Substitutions in a minibinder against an Acidobacteriota NIPSNAP domain-containing protein

The starting design was a 65-residue minibinder with three helices, modelled against a mostly helical patch on a NIPSNAP domain-containing protein from an Acidobacteriota bacterium. It met the target with the end of its second helix, the following loop and one face of its third helix. All structures and binding effects described here were predicted by computation, and none was measured.

Target sequence: MGKGMAAIAFFLPLVTQLAAQSQPPAILQIYREALKPGVEAEYDRIESDTARKCAELRCPHAYLGVESLTGPKEIWWFNAYDSVDERKRVADAWAKNRLAFSVLGRNSKRKARLTDKGVNVFADYRQDLSAGPPWLMGHGRYLVISVTRSTQPMNGTVFESDDGTRFFIVAVQTREEATSAAAARTESRVFAVRPLWSYPAEEWIGADPEFWLSGHPSNR

Starting binder sequence: MPEVHQIRDIISSVRKKGGDSSPISKEELDAIEEYFDNLNYDDLSDEELEELVSIYALALKAYYG

Structure prediction before any mutation:
């Protein structure tokens, strides 16, 4: 048994674990839906069931759900990809996981009457337009988001759709921080990350284990 | 395609093991996954789908830990 073979094997697992996020995702899919009045409990049950089933069935891609705290009641859903090729591989992985796909499909149908038809956008990361600390996917307990077509500079990690709509995202840890940041920004809204509705990547959990694992209100 | 009784035997074993007492083999997991890949999900009731989720989740836990 050679020392080099043992060192190589040990090194490979460490390299995989070191693949933490170093920058925002290249492609962000943003799905926004408005929640009808009076259905919050049913919506919560459906989305919590979906997230739990994804964890149990090992769904092929993480996703993040956030709930508006200001303005109209909206739920925004984020899917992130590092490339068009990754987006294709994820689509193929869903096609091969027919049980999970069917479960999510049925829950999506159950949810349909609770919301107004949503808006789906794919937006590209614009490092050249971004300012301040970068937002990493799944990091932060609250998001402050501004949606605009303005070219005025603003703090945030910027994602831009092909129609020129810009999403400026800032992540913070407390509602007080989010309120202060929103007050300093034009056309901004505050969102709470909902861990019970999300299916987090291992790296998101590692960045804030108290929030993802034990921060769940029903688990405390 | 695995025979129905083979799938029943694997499912019974997974339930007895409780996912924590003894792992299943790669071959057993592959058989379960092939069975699930070939089901017609459009014909299943909500209750049937929930049962399938429970079984598959137990198999995954038995294999991955």
């Amino acid at each position: 048994m050679g020392k080099g073979m043992a060192a190589i094997a040990f090194f490979l697992p460490l390299v995989t674990q070191l693949a933490a996020q170093s920058q925002p995702p290249a492609i962000l899919q943003i799905y926004r839906e408005a929640l009808k009045p009076g259905v919050e409990a049913e919506y919560d049950r459906i989305e919590s069931d979906t997230a739990r089933k994804c964890a149990e069935l090992r769904c092929p891609h993480a996703y993040l759900g956030v709930e508006s705290l200001t303005g109209p009641k909206e739920i925004w859903w984020f899917n992130a990809y590092d490339s068009v090729d990754e987006r294709k591989r994820v689509a193929d992985a869903w096609a091969k996981n027919r049980l999970a796909f069917s479960v999510l499909g049925r829950n999506s149908k159950r949810k349909a009457r609770l919301t107004d038809k949503g808006v789906n956008v794919f937006a590209d990361y614009r490092q050249d337009l971004s300012a301040g600390p970068p937002w990493l996917m799944g990091h932060g307990r609250y998001l402050v988001i501004s949606v605009t077509r303005s070219t005025q500079p603003m703090n945030g990690t910027v994602f831009e759709s092909d129609d020129g709509t810009r999403f400026f995202i800032v992540a913070v840890q407390t509602r007080e921080e989010a309120t202060s940041a929103a007050a300093a920004r034009t056309e901004s809204r505050v969102f709470a990350v909902r861990p019970l509705w999300s299916y987090p990547a291992e790296e998101w959990i590692g960045a804030d284990p108290e929030f993802w694992l034990s921060g769940h209100p029903s688990n405390r | 395609m695995p025979e129905v009784h083979q799938i029943r035997d694997i499912i019974s074993s997974v339930r007895k093991k409780g996912g924590d007492s003894s792992p299943i083999s790669k071959e057993e997991l592959d058989a379960i996954e092939e069975y699930f890949d070939n089901l017609n999900y459009d014909d299943l009731s909500d209750e049937e789908l929930e049962e399938l989720v429970s079984i598959y989740a137990l198999a995954l836990k038995a294999y991955y830990g």

The binder's Phe36, Tyr41, Val53 and Tyr56 gathered around target Leu99, while Val53, Tyr56 and Leu60 covered target Leu57. Binder Leu49 lay against target Val103 and Arg106, Ala57 against target Glu56, and Leu60 and Tyr64 against target Arg58. The backbone in and beside the loop made hydrogen bonds to target Arg98 and Arg106. Salt bridges joined binder Asp46 to target Arg106 and Arg110, and binder Glu50 to target Lys53. In each round, a script applied substitutions to the current lead, meaning the best design up to that point.

Round 1 tried D46N+Y64A, which the calculation disfavored. At the start of the third helix, neutral Asn46 made a hydrogen bond to target Arg106 in place of the aspartate's salt bridges, and binder Ser45 lost its backbone bond to that arginine. At the helix's other end, Ala64 no longer reached target Arg58. Either loss could have contributed, and the starting design remained the current lead.

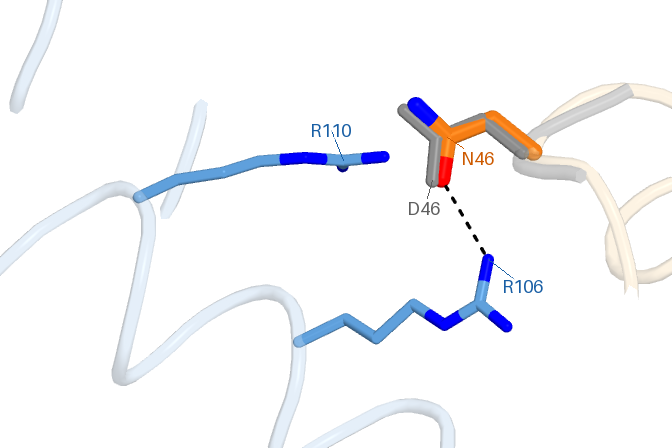
D46N beside target Arg106 and Arg110, with the old side chain in gray, the new one in orange and target residues in blue. These views use one predicted model apiece and draw its polar contacts as dashes; the description keeps to bonds found in a majority of the models.

In round 2, D37N was favored and became the current lead. Binder Asp37, near the end of the second helix, had held target Arg98 only through a backbone hydrogen bond. Asn37 kept that bond, added hydrogen bonds to the backbone of target Lys96 and Arg98, and rested against both residues. An amide can donate hydrogen bonds to backbone carbonyls where a carboxylate cannot, which probably explains the gain.

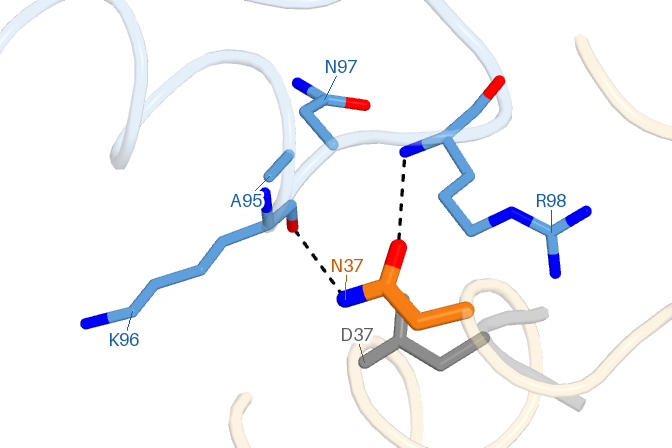
D37N with target Ala95, Lys96, Asn97 and Arg98.

The calculation favored L49H in round 3, and it was carried forward. His49, early in the third helix, preserved the leucine's contacts with target Val103 and Arg106, reached target Leu99 and formed a hydrogen bond to target Ser102. A ring that offers both a packing surface and polar nitrogens seems suited to this partly polar patch. The gain came even though binder Tyr41 lost its backbone bond to target Arg106.

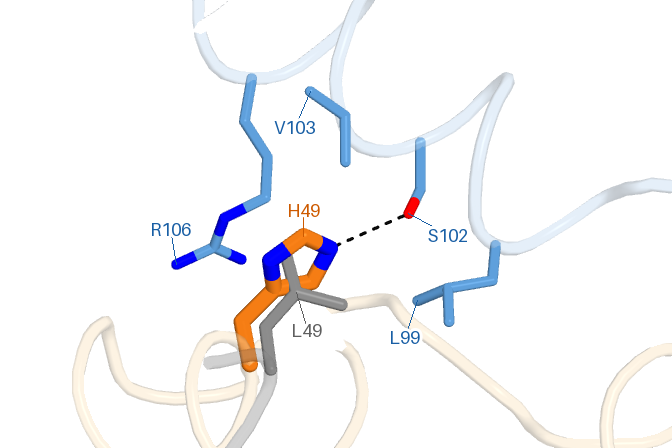
L49H among target Leu99, Ser102, Val103 and Arg106.

Round 4, S54E, was neither favored nor disfavored. Neither serine nor glutamate at this third-helix position made lasting contact with the target, so the added charge apparently had little to act on. Ser54 stayed.

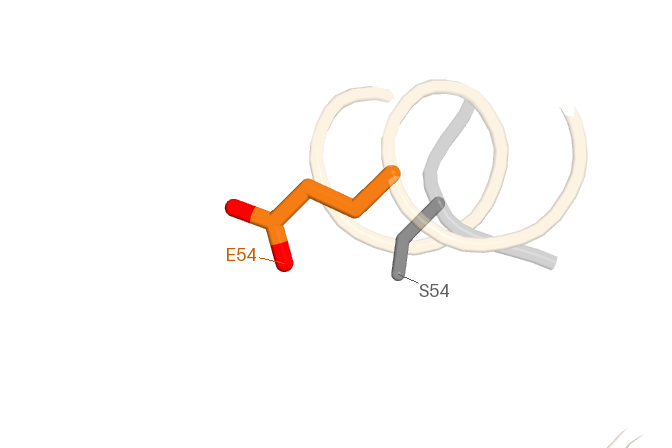
S54E, with no target residue near enough to be drawn.

D46Y+H49L+L60Y, in round 5, was strongly disfavored and was discarded. The binder could not be placed reliably on the target, so no new contacts could be read. The substitutions removed the charge that paired with target Arg106 and Arg110, undid the histidine gain of round 3, and enlarged the residue facing target Leu57 and Arg58. The reversal probably cost something, but the shares could not be separated.

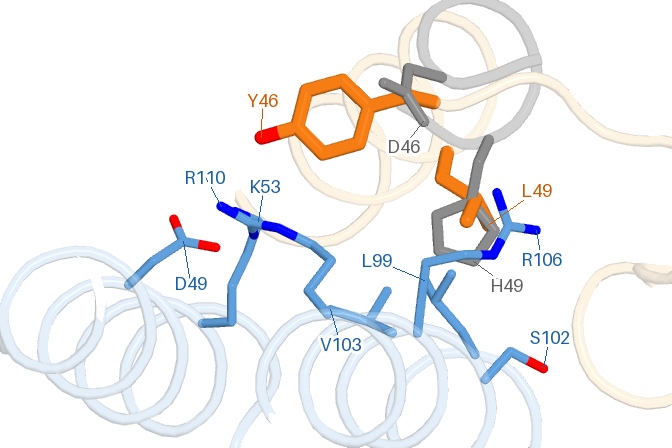
H49L and D46Y with target Asp49, Lys53, Leu99, Ser102, Val103, Arg106 and Arg110.

Round 6 introduced D9N+E33T, which was favored, and both substitutions entered the current lead. Binder position 9, in the first helix, had no lasting target contact before or after, and Thr33, in the second, only grazed target Lys96. The pair removed two negative charges, but the contacts do not explain the improvement.

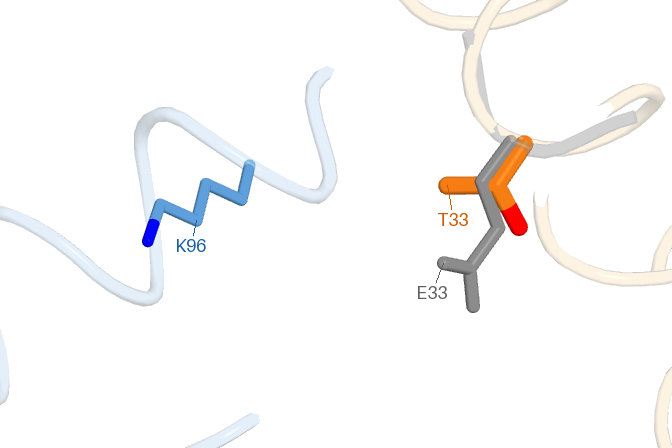
E33T near target Lys96.

In round 7, L39E+L60F was strongly disfavored by the calculation and was not kept. Glu39, in the loop, retained the backbone bond to target Arg98, and Phe60 lay against target Leu57 and Arg58 as the leucine had. Binder Tyr41 even regained its bond to target Arg106, so the contacts showed no clear cause. A charge replacing a hydrophobic residue may have unsettled the loop, or the aromatic ring may have fitted less well.

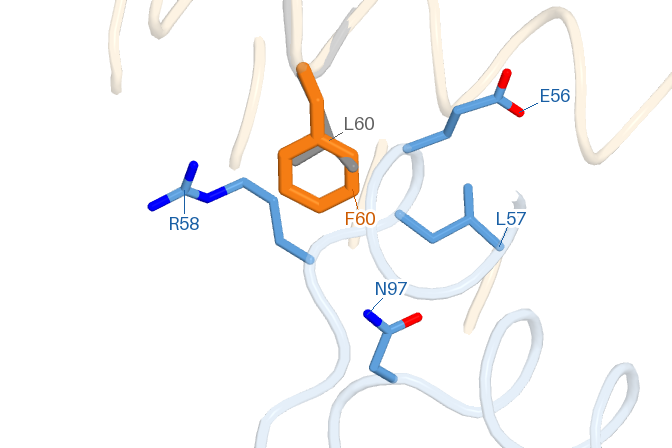
L60F with target Glu56, Leu57, Arg58 and Asn97.

The calculation was about indifferent to K16R+D46E+E50D in round 8, and the current lead stood. Binder position 16, in the first helix, stayed out of the interface, and the shorter Asp50 kept the salt bridge to target Lys53 without sitting close to the like-charged target Asp49. Glu46 only brushed target Arg106 and Arg110, whereas Asp46 in the current lead formed a salt bridge to Arg106. A small gain and loss may have cancelled, or neither mattered much.

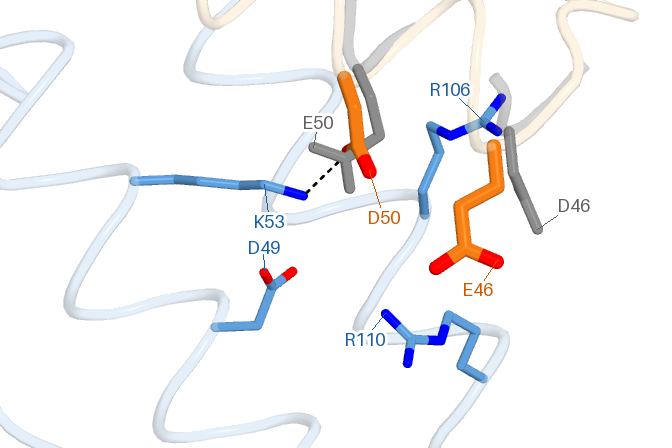
E50D and D46E with target Asp49, Lys53, Arg106 and Arg110.

Round 9 combined F36P+N38R+A57M and was strongly disfavored. In the second helix, Pro36 gave up most of the phenylalanine's contact with target Leu99, while Arg38, like the asparagine, hardly met target Arg98. Met57 reached target Leu57 as well as Glu56. Elsewhere, binder Leu52 gained contact with target Leu99 and Tyr41 recovered its backbone bond, but Asn37, His49 and Leu60 lost their packing against target Lys96, Leu99 and Arg58, respectively. Proline may have distorted its helix, and methionine may have shifted the fit. None of the three was retained.

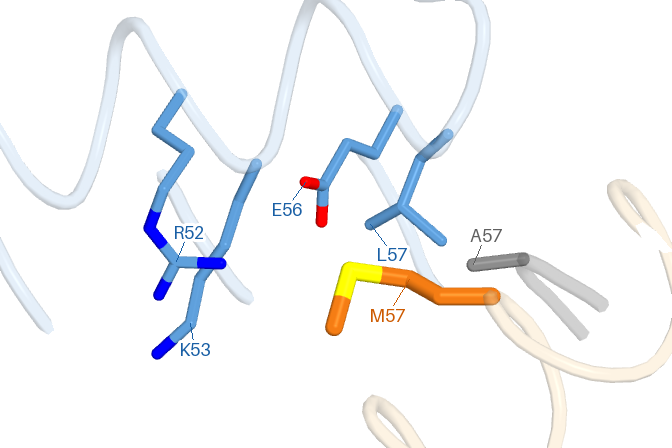
A57M with target Arg52, Lys53, Glu56 and Leu57.

L39F made no appreciable difference in round 10 and was not adopted. Phe39 kept the hydrogen bond to target Arg98, which uses the binder's backbone and so needs no particular side chain. Binder Leu52 came against target Leu99 without evident benefit.

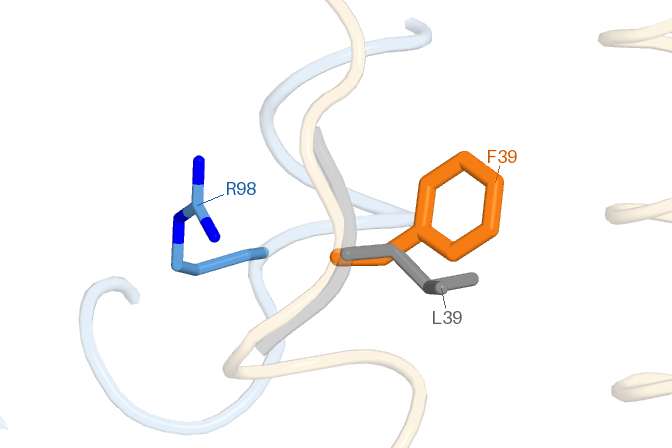
L39F beside target Arg98.

With E50I, round 11 came out about level with the current lead, so Glu50 stayed. Isoleucine made only glancing contact with target Lys53, removing both the salt bridge and the unfavorable closeness of like charges at target Asp49. Attraction and repulsion may have roughly balanced, or this position may simply contribute little.

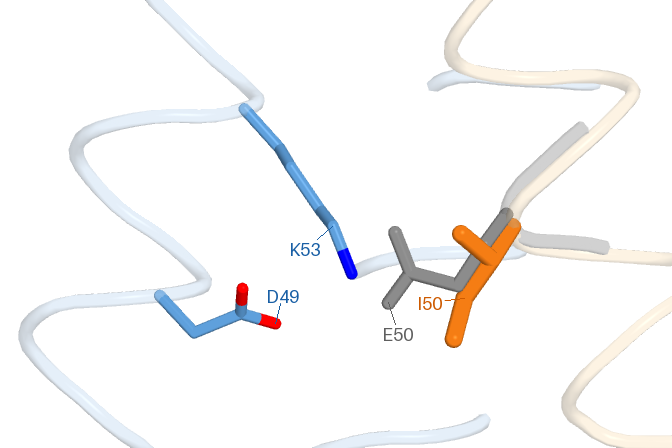
E50I with target Asp49 and Lys53.

Round 12 tested Y41W+A57H, which the calculation strongly disfavored. Trp41 occupied the tyrosine's place against target Arg98, Leu99 and Ser102 and made a backbone bond to target Arg106, while His57 still met target Glu56. Binder Leu39, however, lost its backbone bond to target Arg98. The larger indole may have displaced the loop, or histidine may have crowded the alanine's site. Both were dropped.

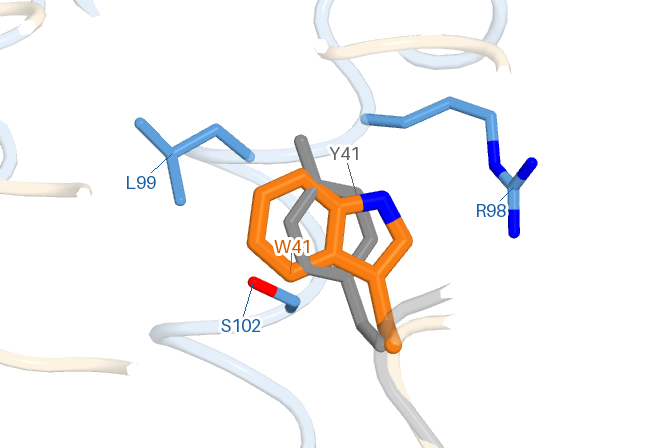
Y41W with target Arg98, Leu99 and Ser102.

V4A+L39I+A62L was favored in round 13, and all three joined the current lead. Ile39 kept the backbone bond to target Arg98, and binder Tyr41 regained its bond to target Arg106, although that bond had also appeared in disfavored designs. Binder positions 4 and 62, in the first and third helices, made no lasting target contact before or after. Better packing within the binder or a better loop shape is plausible, but no single substitution can be credited.

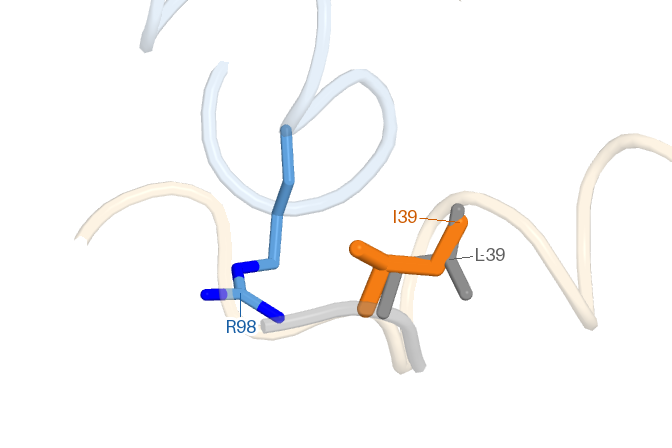
L39I beside target Arg98.

Round 14 repeated S54E on the new current lead, and again the calculation showed no preference. Binder position 54 remained outside the interface with either side chain, and serine was kept.

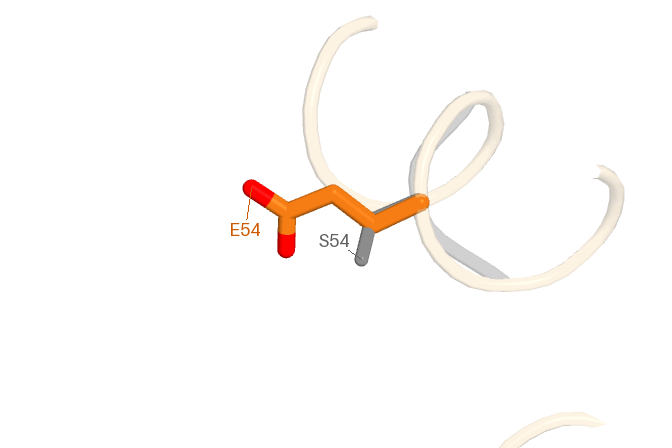
S54E, with no target residue within drawing distance.

In round 15, A57Y+L60Y was disfavored, leaving the current lead unchanged. Tyr57 met target Glu56 as the alanine had, while Tyr60 kept contact with target Arg58 but lost target Leu57. Two large rings a helical turn apart may have fitted this surface poorly, at the expense of a hydrophobic contact.

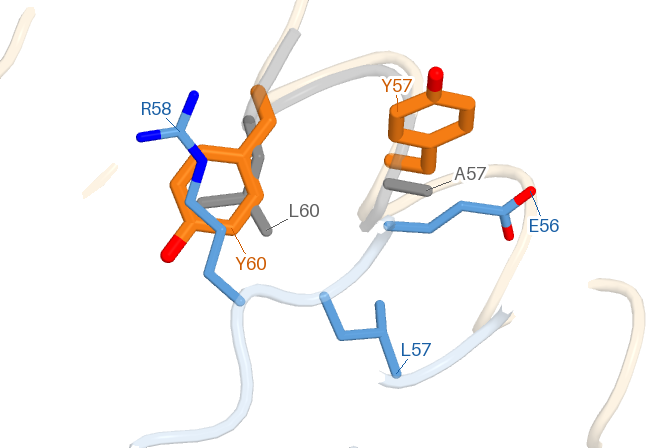
L60Y and A57Y with target Glu56, Leu57 and Arg58.

The best design overall was the one from round 13, carrying V4A+D9N+E33T+D37N+L39I+L49H+A62L. The calculation strongly favored it over the starting design and predicted its interface with confidence.

Final binder sequence: MPEAHQIRNIISSVRKKGGDSSPISKEELDAITEYFNNINYDDLSDEEHEELVSIYALALKLYYG

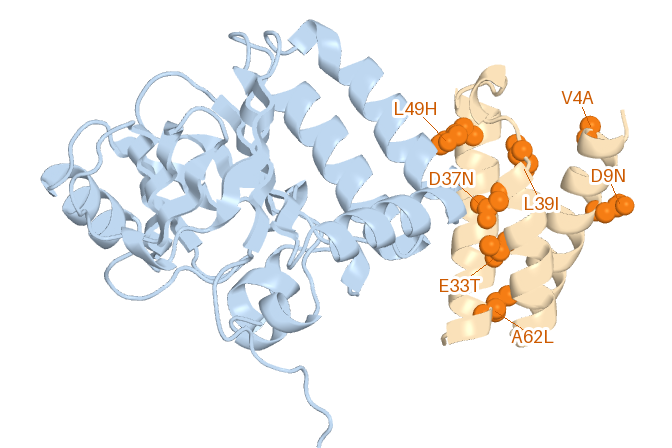
The final complex, with the target in pale blue, the binder in pale orange and side chains that differ from the start as orange spheres.

Against this target, the predictions favor a binder that covers target Leu57 and Leu99 with hydrophobic side chains and adds hydrogen bonds around them. Binder Phe36, Tyr41, Val53, Tyr56 and Leu60 supplied the cover. The two individually isolated gains were an amide at binder position 37, bonding to the target backbone at Lys96 and Arg98, and a histidine at 49, packing while bonding to target Ser102. The loop held target Arg98 and Arg106 through its backbone and accepted leucine, isoleucine or phenylalanine at 39. Aspartate at binder position 46 paired with target Arg106 and Arg110, though its worth was never tested alone, while charge at 50 was dispensable and charge at 54 added nothing.

The predictions favor keeping binder position 57 small and position 60 a leucine, since every design with a larger residue at 57 or an aromatic at 60 was disfavored. Proline at 36, glutamate at 39, tryptophan at 41, asparagine or tyrosine at 46 and alanine at 64 are also best avoided. All of these cautions rest on combined substitutions, so they are less certain than the preferences for Asn37 and His49.